Designing a minibinder against a zinc-binding domain-containing protein

The target is a probable zinc-binding domain-containing protein from Alteromonadaceae, and the sequence used may be one domain of it. The binder is a minibinder of 88 residues, built from helices, short strands and the loops between them.

Target sequence: MEYVNHPKYGNVPLASDEEHSLEEITNAHWRYSSLQFFPQTAIKADTSLQNFRMCPRRIYVDIEETCSVCSRLFIFFAREQQYWFEHLKFYVDSHCRECFECRQVSKRTKSMQANYQRLRETADRTPVQDAELEDIALALYQLGIIKDEKLLRAGK

Starting design: SLEAVVRAVARRLRKHVDDYSPQYLEDIARFLLRQALGPEAADASDIEAAVRRLSDVPPELAGAASEPVPFRRPGQRVLVLFLRVRRR

Here is the predicted structure of the unmutated complex.
Amino acid sequence: MEYVNHPKYGNVPLASDEEHSLEEITNAHWRYSSLQFFPQTAIKADTSLQNFRMCPRRIYVDIEETCSVCSRLFIFFAREQQYWFEHLKFYVDSHCRECFECRQVSKRTKSMQANYQRLRETADRTPVQDAELEDIALALYQLGIIKDEKLLRAGK
Amino acid sequence: SLEAVVRAVARRLRKHVDDYSPQYLEDIARFLLRQALGPEAADASDIEAAVRRLSDVPPELAGAASEPVPFRRPGQRVLVLFLRVRRR
């Protein structure tokens, strides 16, 4: 079984030095009963650091998932969950649906879309700014986000 | 009792019925029921019986969905309708 690589956590389940029963894990978060996970990777969460409404996530565990974009298998690592929910304070019911590679493409795409919009809203663009706008528009067109060829030109 | 546990879980879920998909609401209900029933009562048949009781709402709620939504289980649609009606 081949998993999409994560540059920080790798491409195989990361066994922990903690012992948690399957019952403990399935009682740790409501989503786990419907997921494929690796019990030997479980780590205890610090729920005092979490952002939640009804239920904290009491244990993190490496979760096997299918990327919603590329359909490859990947792991949502317990250590990544710890970072998301204890440090970044993402809502604990959040779930990772895209592999690292597709998440990076999405992040770059959002950045390009923001720059595209900023340049389009710029009055009296310089020739350098027009060239930037056209470069970004072409990249977005090649990605299928812009479908109208008229938008490839830096019209004012 | 089972009835009291079911009503407590329903009360708690009602506050968040619009925050989650129907599939997730059923999964959350199973989770909360398992927590509330404890290890001494928590075999799979007790949990399924409790979920089924959450799904046994008045027939008027079941009829409010004129067409089957593509829920994964029969109880998901009824649970969502039950929670939404009780909220009002």

The starting design had no reliable placement on the target: the model could not settle where it docked, so none of its contacts could be read. Every effect reported here rests on how a structure prediction model rated the interface, and the structures are predictions too; nothing was measured. Each design below was compared with the parent, meaning the best design up to that point, and replaced it only if it was predicted to be better.

1. The first design carried F31→Y/R34→Q, both in helix 2 of the binder. Introducing F31→Y/R34→Q into the binder decreased its predicted affinity for the target, so the starting design remained the parent. The first replacement added a hydroxyl to an aromatic ring; the second exchanged a positive charge for a neutral polar group. Neither the parent nor the variant had a trustworthy placement, so the contacts cannot explain the drop or divide it between the two.

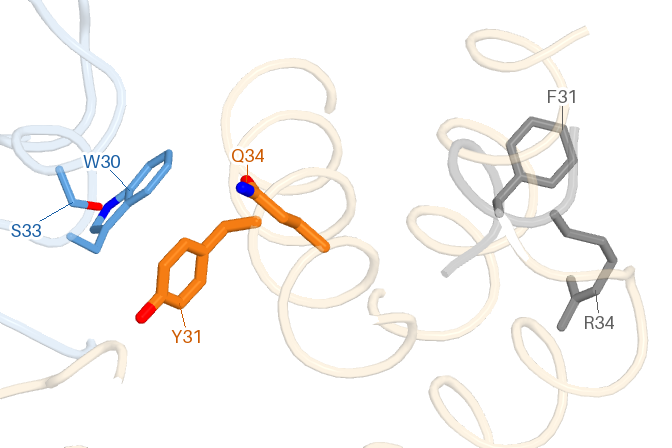
F31→Y/R34→Q near target residues W30 and S33, with the old side chains in gray, the new ones in orange and the target's residues in blue, the old binder being laid onto the new pose. Each close-up shows one of several predicted models, with close polar atoms joined by dashes; the description keeps to bonds found in a majority of the models.

2. Next came Y20→L/F31→V, the first in the loop after helix 1 and the second in helix 2. The Y20→L/F31→V variant was scored, and the predicted verdict was detrimental; the parent stayed. Both replacements removed an aromatic ring and left a smaller aliphatic side chain. That may have cost useful surface, but with no dependable placement before or after, this is only a guess.

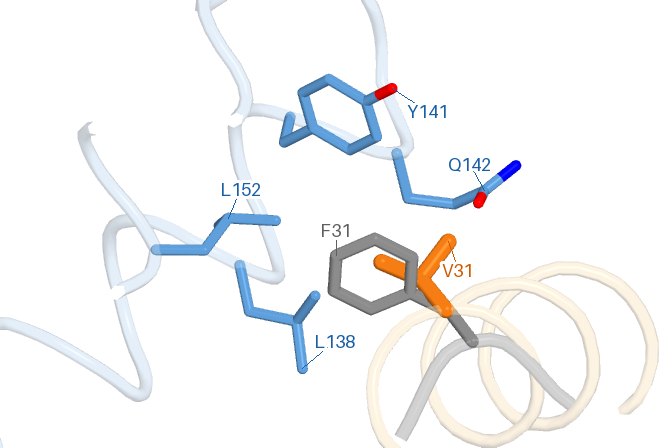
F31→V near target residues L138, Y141, Q142 and L152, with the old binder laid onto the new pose.

3. This design paired V5→L in helix 1 with Y24→E in helix 2. It was binding to the target that was assessed for the V5→L/Y24→E variant, and the variant was predicted to bind more strongly than the parent, so it became the new parent. A readable interface now appeared. E24 lay against the target's W30 and formed a salt bridge with the target's R31, while L5 had no steady contact. The likely reason is charge: a negative side chain suits a site beside an arginine. The two replacements were not tested apart.

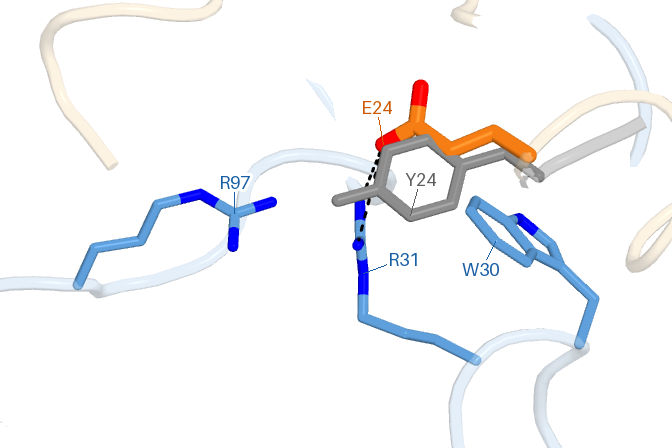
Y24→E beside target residues W30, R31 and R97.

4. Three replacements followed: H16→Q in helix 1, D27→Y in helix 2 and V85→L in strand 3. Were H16→Q/D27→Y/V85→L made, the prediction was that recognition of the target would deteriorate, and the parent was kept. H16 had rested on the target's R53 and M54; Q16 kept only M54. Y27 held D27's contact with W30 and added S34, while residue 85 touched nothing steadily in either form. The binder also shifted. The lost R53 contact may have mattered, but the larger contact at position 27 evidently did not make up the difference.

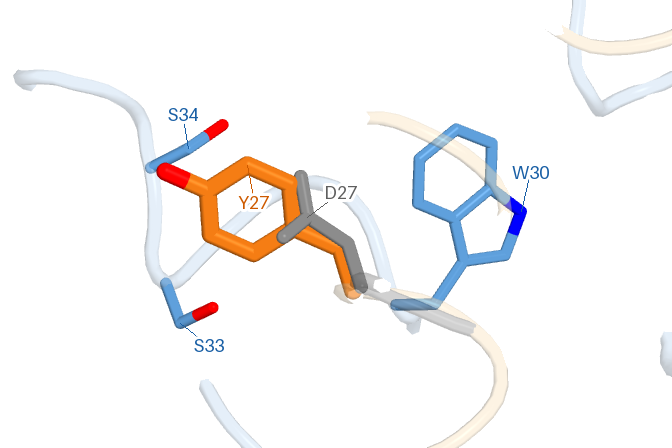
D27→Y near target residues W30, S33 and S34.

5. The next design held D19→K at the end of helix 1, F31→Y in helix 2 and R77→E in a loop. With D19→K/F31→Y/R77→E, binding was predicted to improve, and all three were carried forward. F31 had already been in contact with the target's N27, H29, W30 and C55. Y31 kept those neighbors and added hydrogen bonds to the backbone of N27 and to R58, which a hydroxyl allows and a plain phenyl ring does not. K19 gave up D19's salt bridge with the target's R53, though it still lay against that residue, and position 77 made no steady contact. The new polar bonds at Y31 are a plausible source of the gain, but the binder docked differently and the replacements came together.

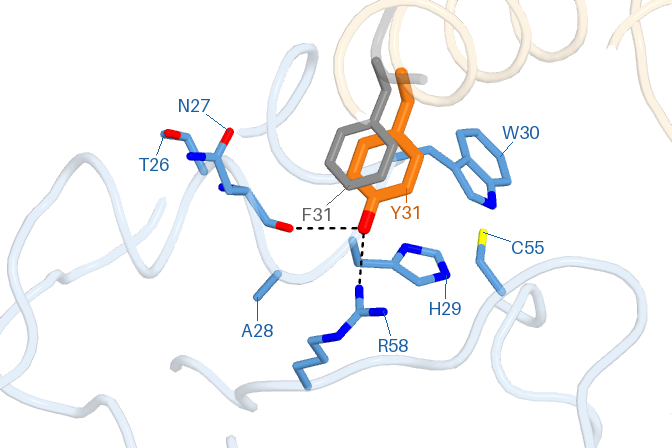
F31→Y among target residues T26, N27, A28, H29, W30, C55 and R58.

6. The new parent was then given K19→L in helix 1 and A65→S in strand 2. Introducing K19→L/A65→S into the binder decreased its predicted affinity for the target, and the parent stood. K19 had run alongside the target's R53; L19 had no steady contact there, and residue 65 had none in either form. A shorter side chain may simply have reached less far, although the binder also shifted a little.

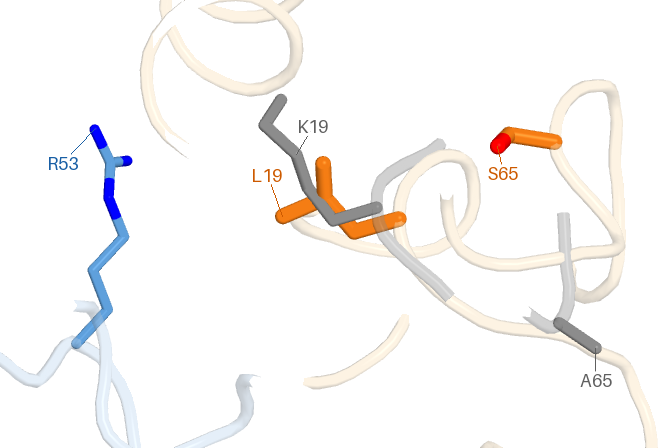
K19→L/A65→S near target residue R53.

7. Helix 2 took three replacements at once: E24→Q/I28→V/L32→K. The variant was scored, and the predicted verdict was strongly detrimental; the parent was retained. In the parent, E24 touched W30 and formed salt bridges with the target's R31 and R97, I28 sat against W30 and M54, and L32 only grazed M54. In the variant, the placement itself was lost. Glutamine has glutamate's size but not its charge, so losing those salt bridges is a reasonable suspect, though the trimmed I28 and the new lysine cannot be excluded.

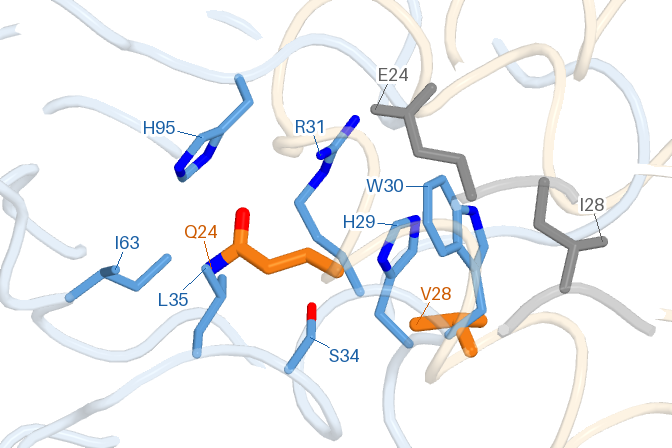
I28→V/E24→Q near target residues H29, W30, R31, S34, L35, I63 and H95, with the variant laid onto the earlier design's pose.

8. This design combined Y20→Q in the loop after helix 1 with A65→M and E67→H in strand 2. It was binding to the target that was assessed for the Y20→Q/A65→M/E67→H variant, which was predicted to bind far less strongly than the parent; the parent was kept. Y20 had lain against the target's W30, M54 and D93, with hydrogen bonds to R53 and D93. Q20 only skimmed W30 and D93. Neither strand position had steady target contact before or after. Glutamine is polar but has no aromatic ring, which probably left W30 and M54 poorly covered. The docking also changed, so the strand replacements are not fully cleared.

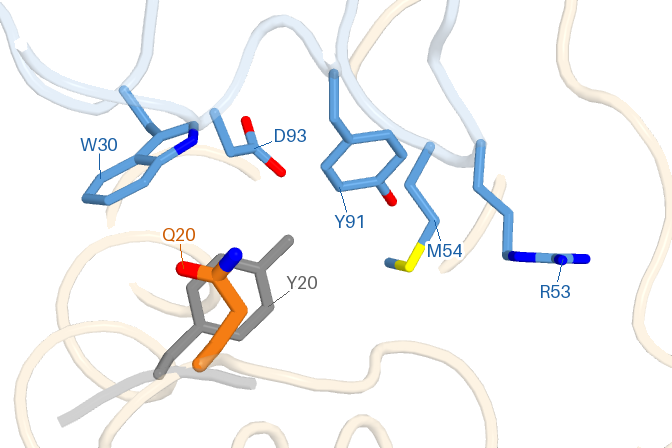
Y20→Q near target residues W30, R53, M54, Y91 and D93.

9. Helix 1 was changed at two positions, R12→E and H16→R. Were R12→E/H16→R made, the prediction was that recognition of the target would deteriorate, and the parent remained. R12 had touched M54 and hydrogen-bonded to its backbone; E12 had no steady contact. H16 had rested on both R53 and M54, and R16 kept only M54. Placing a second positive charge near the target's R53 may have been unfavorable, but the binder docked differently and the two replacements cannot be separated.

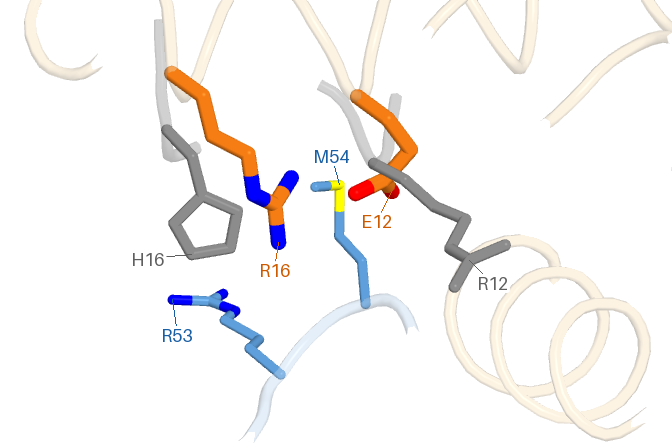
H16→R/R12→E near target residues R53 and M54.

10. Here E24→R in helix 2 was joined by R72→I in a loop. With E24→R/R72→I, binding was predicted to weaken greatly, and the parent was unchanged. E24 had formed salt bridges with the target's R31 and R97 while touching W30; R72 had made only marginal contact with the target's L88 and F90. No dependable placement survived. Reversing the charge at position 24 sets arginine against arginines, and that repulsion is the likeliest cause.

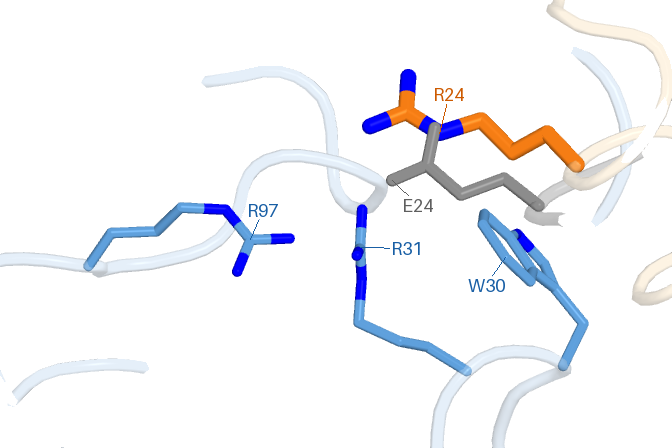
E24→R near target residues W30, R31 and R97.

11. R12→E returned, this time with L54→P in a loop. Introducing R12→E/L54→P into the binder increased its predicted affinity for the target, and both became part of the parent. The contacts do not explain why. E12 stayed against M54 but lost R12's hydrogen bond to the backbone there, L13 lost its own touch on M54, and residue 54 of the binder had no steady contact in either form. The binder had shifted slightly. R12→E had also appeared in a design predicted to be worse, so its value seems to depend on its company.

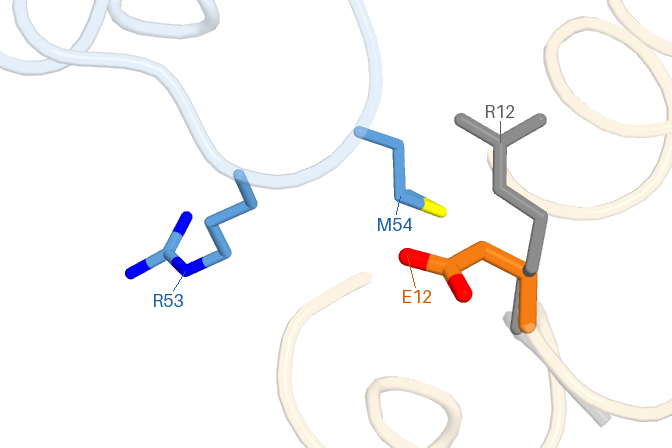
R12→E near target residues R53 and M54.

12. Helix 2 was then altered at E24→Y/I28→L/Y31→Q. The variant was scored, and the predicted verdict was strongly detrimental, leaving the parent in place. Three working contacts were disturbed together: E24 with W30 and R31, I28 with W30 and M54, and Y31 with N27, H29, W30, C55 and R58. The placement was lost. The loss of E24's negative charge and Y31's aromatic ring both fit this outcome, but the design cannot rank them.

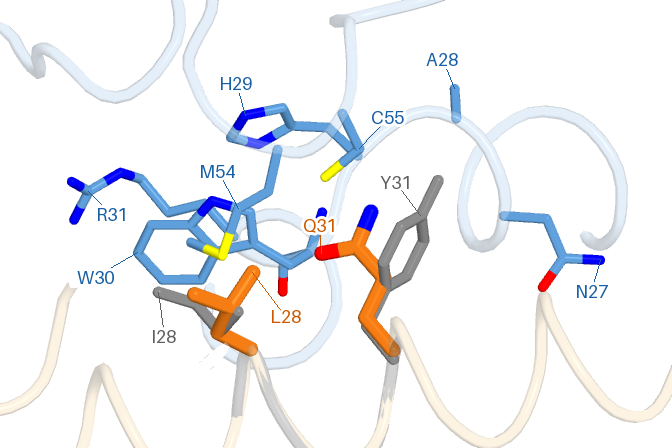
Y31→Q/I28→L near target residues N27, A28, H29, W30, R31, M54 and C55, with the variant laid onto the earlier design's pose.

13. D27→L in helix 2 was tried with L61→E in a loop. It was binding to the target that was assessed for the D27→L/L61→E variant, and it was predicted to bind far less strongly than the parent, which stayed. Locally, L27 looked no poorer: it kept W30 and added S34. Elsewhere the binder shifted, with E12 losing M54 and H16 losing both R53 and M54. Residue 61 made no steady contact. The damage seen was therefore in helix 1, and the contacts do not show which replacement caused it.

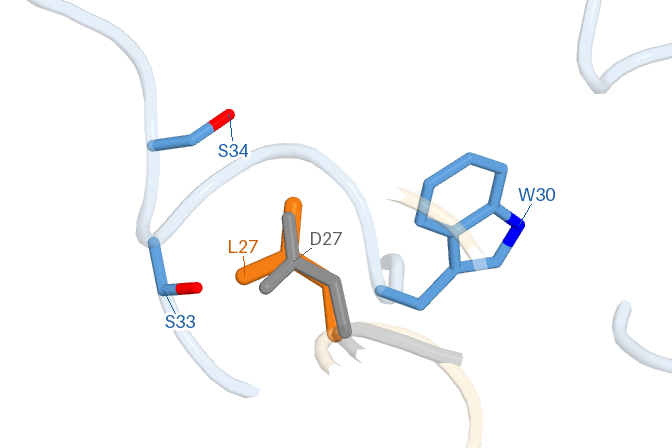
D27→L near target residues W30, S33 and S34.

14. Three contact positions changed together: H16→S, Y20→F and E24→K. Were H16→S/Y20→F/E24→K made, the prediction was that recognition of the target would deteriorate badly, and the parent was kept. H16 had covered R53 and M54, Y20 had combined ring contacts with hydrogen bonds to R53 and D93, and E24 had paired with R31. None of these could be read in the variant, whose placement was lost. A lysine facing R31 is an obvious charge clash, though the smaller serine and the missing tyrosine hydroxyl may have contributed.

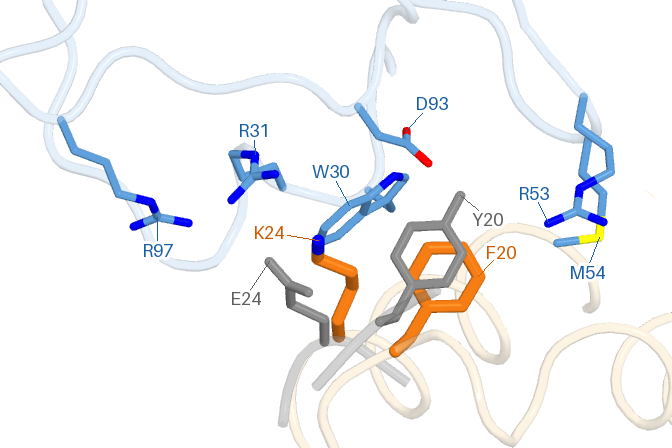
Y20→F/E24→K near target residues W30, R31, R53, M54, D93 and R97.

15. This design carried A8→E in helix 1, E67→V in strand 2 and Q76→A in a loop. With A8→E/E67→V/Q76→A, binding was predicted to hold about steady, so the parent was not replaced. None of the three positions had steady target contact before or after, which fits the small effect even though two of the replacements changed charge.

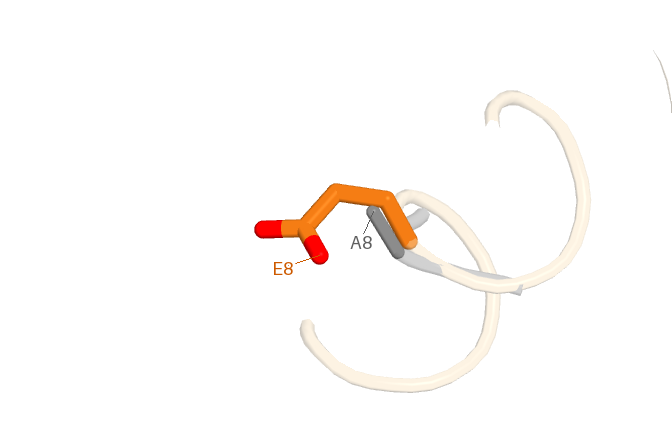
A8→E, with no target residue close enough to be drawn.

The best design overall was therefore the parent formed by R12→E/L54→P, which also carried V5→L, Y24→E, D19→K, F31→Y and R77→E. It was predicted to be far better than the starting design, with a confidently placed interface.

Final design: SLEALVRAVARELRKHVDKYSPQELEDIARYLLRQALGPEAADASDIEAAVRRPSDVPPELAGAASEPVPFRRPGQEVLVLFLRVRRR

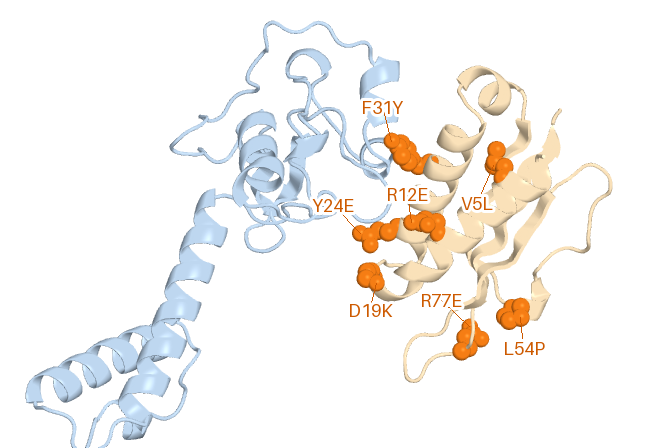
The whole final complex, with the target in pale blue, the binder in pale orange and the side chains that differ from the start as orange spheres.

What this target wants, as far as the predictions go, is a binder whose helix 1, following loop and helix 2 gather around W30, with R31, R53, M54, R58 and D93 nearby. Position 24 favored glutamate, beside R31: glutamine, arginine, lysine and tyrosine all appeared in designs predicted to be far worse, always with other replacements. Position 20 favored tyrosine, whose ring covers W30 and M54 while its polar contacts reach R53 and D93; leucine, glutamine and phenylalanine all came with losses. Position 31 favored tyrosine in the docked binder, although the same replacement, paired with R34→Q, had not helped the starting design.

Around these, I28 supplied a greasy contact to W30 and M54, and H16 covered R53 and M54; every design that changed either was predicted to be worse, again in company. D27 is best left small and acidic, since tyrosine and leucine gained contact there without any predicted benefit. K19 remained in the best design despite lying near R53, a like charge, so it is a tolerated choice rather than a proven ideal. E12 is similarly uncertain.

The predictions favor avoiding positive charge at position 24, loss of the ring at position 20, and the assumption that more contact at one position means a better binder. Positions far from the target, such as 8 and 76, appear freer to vary.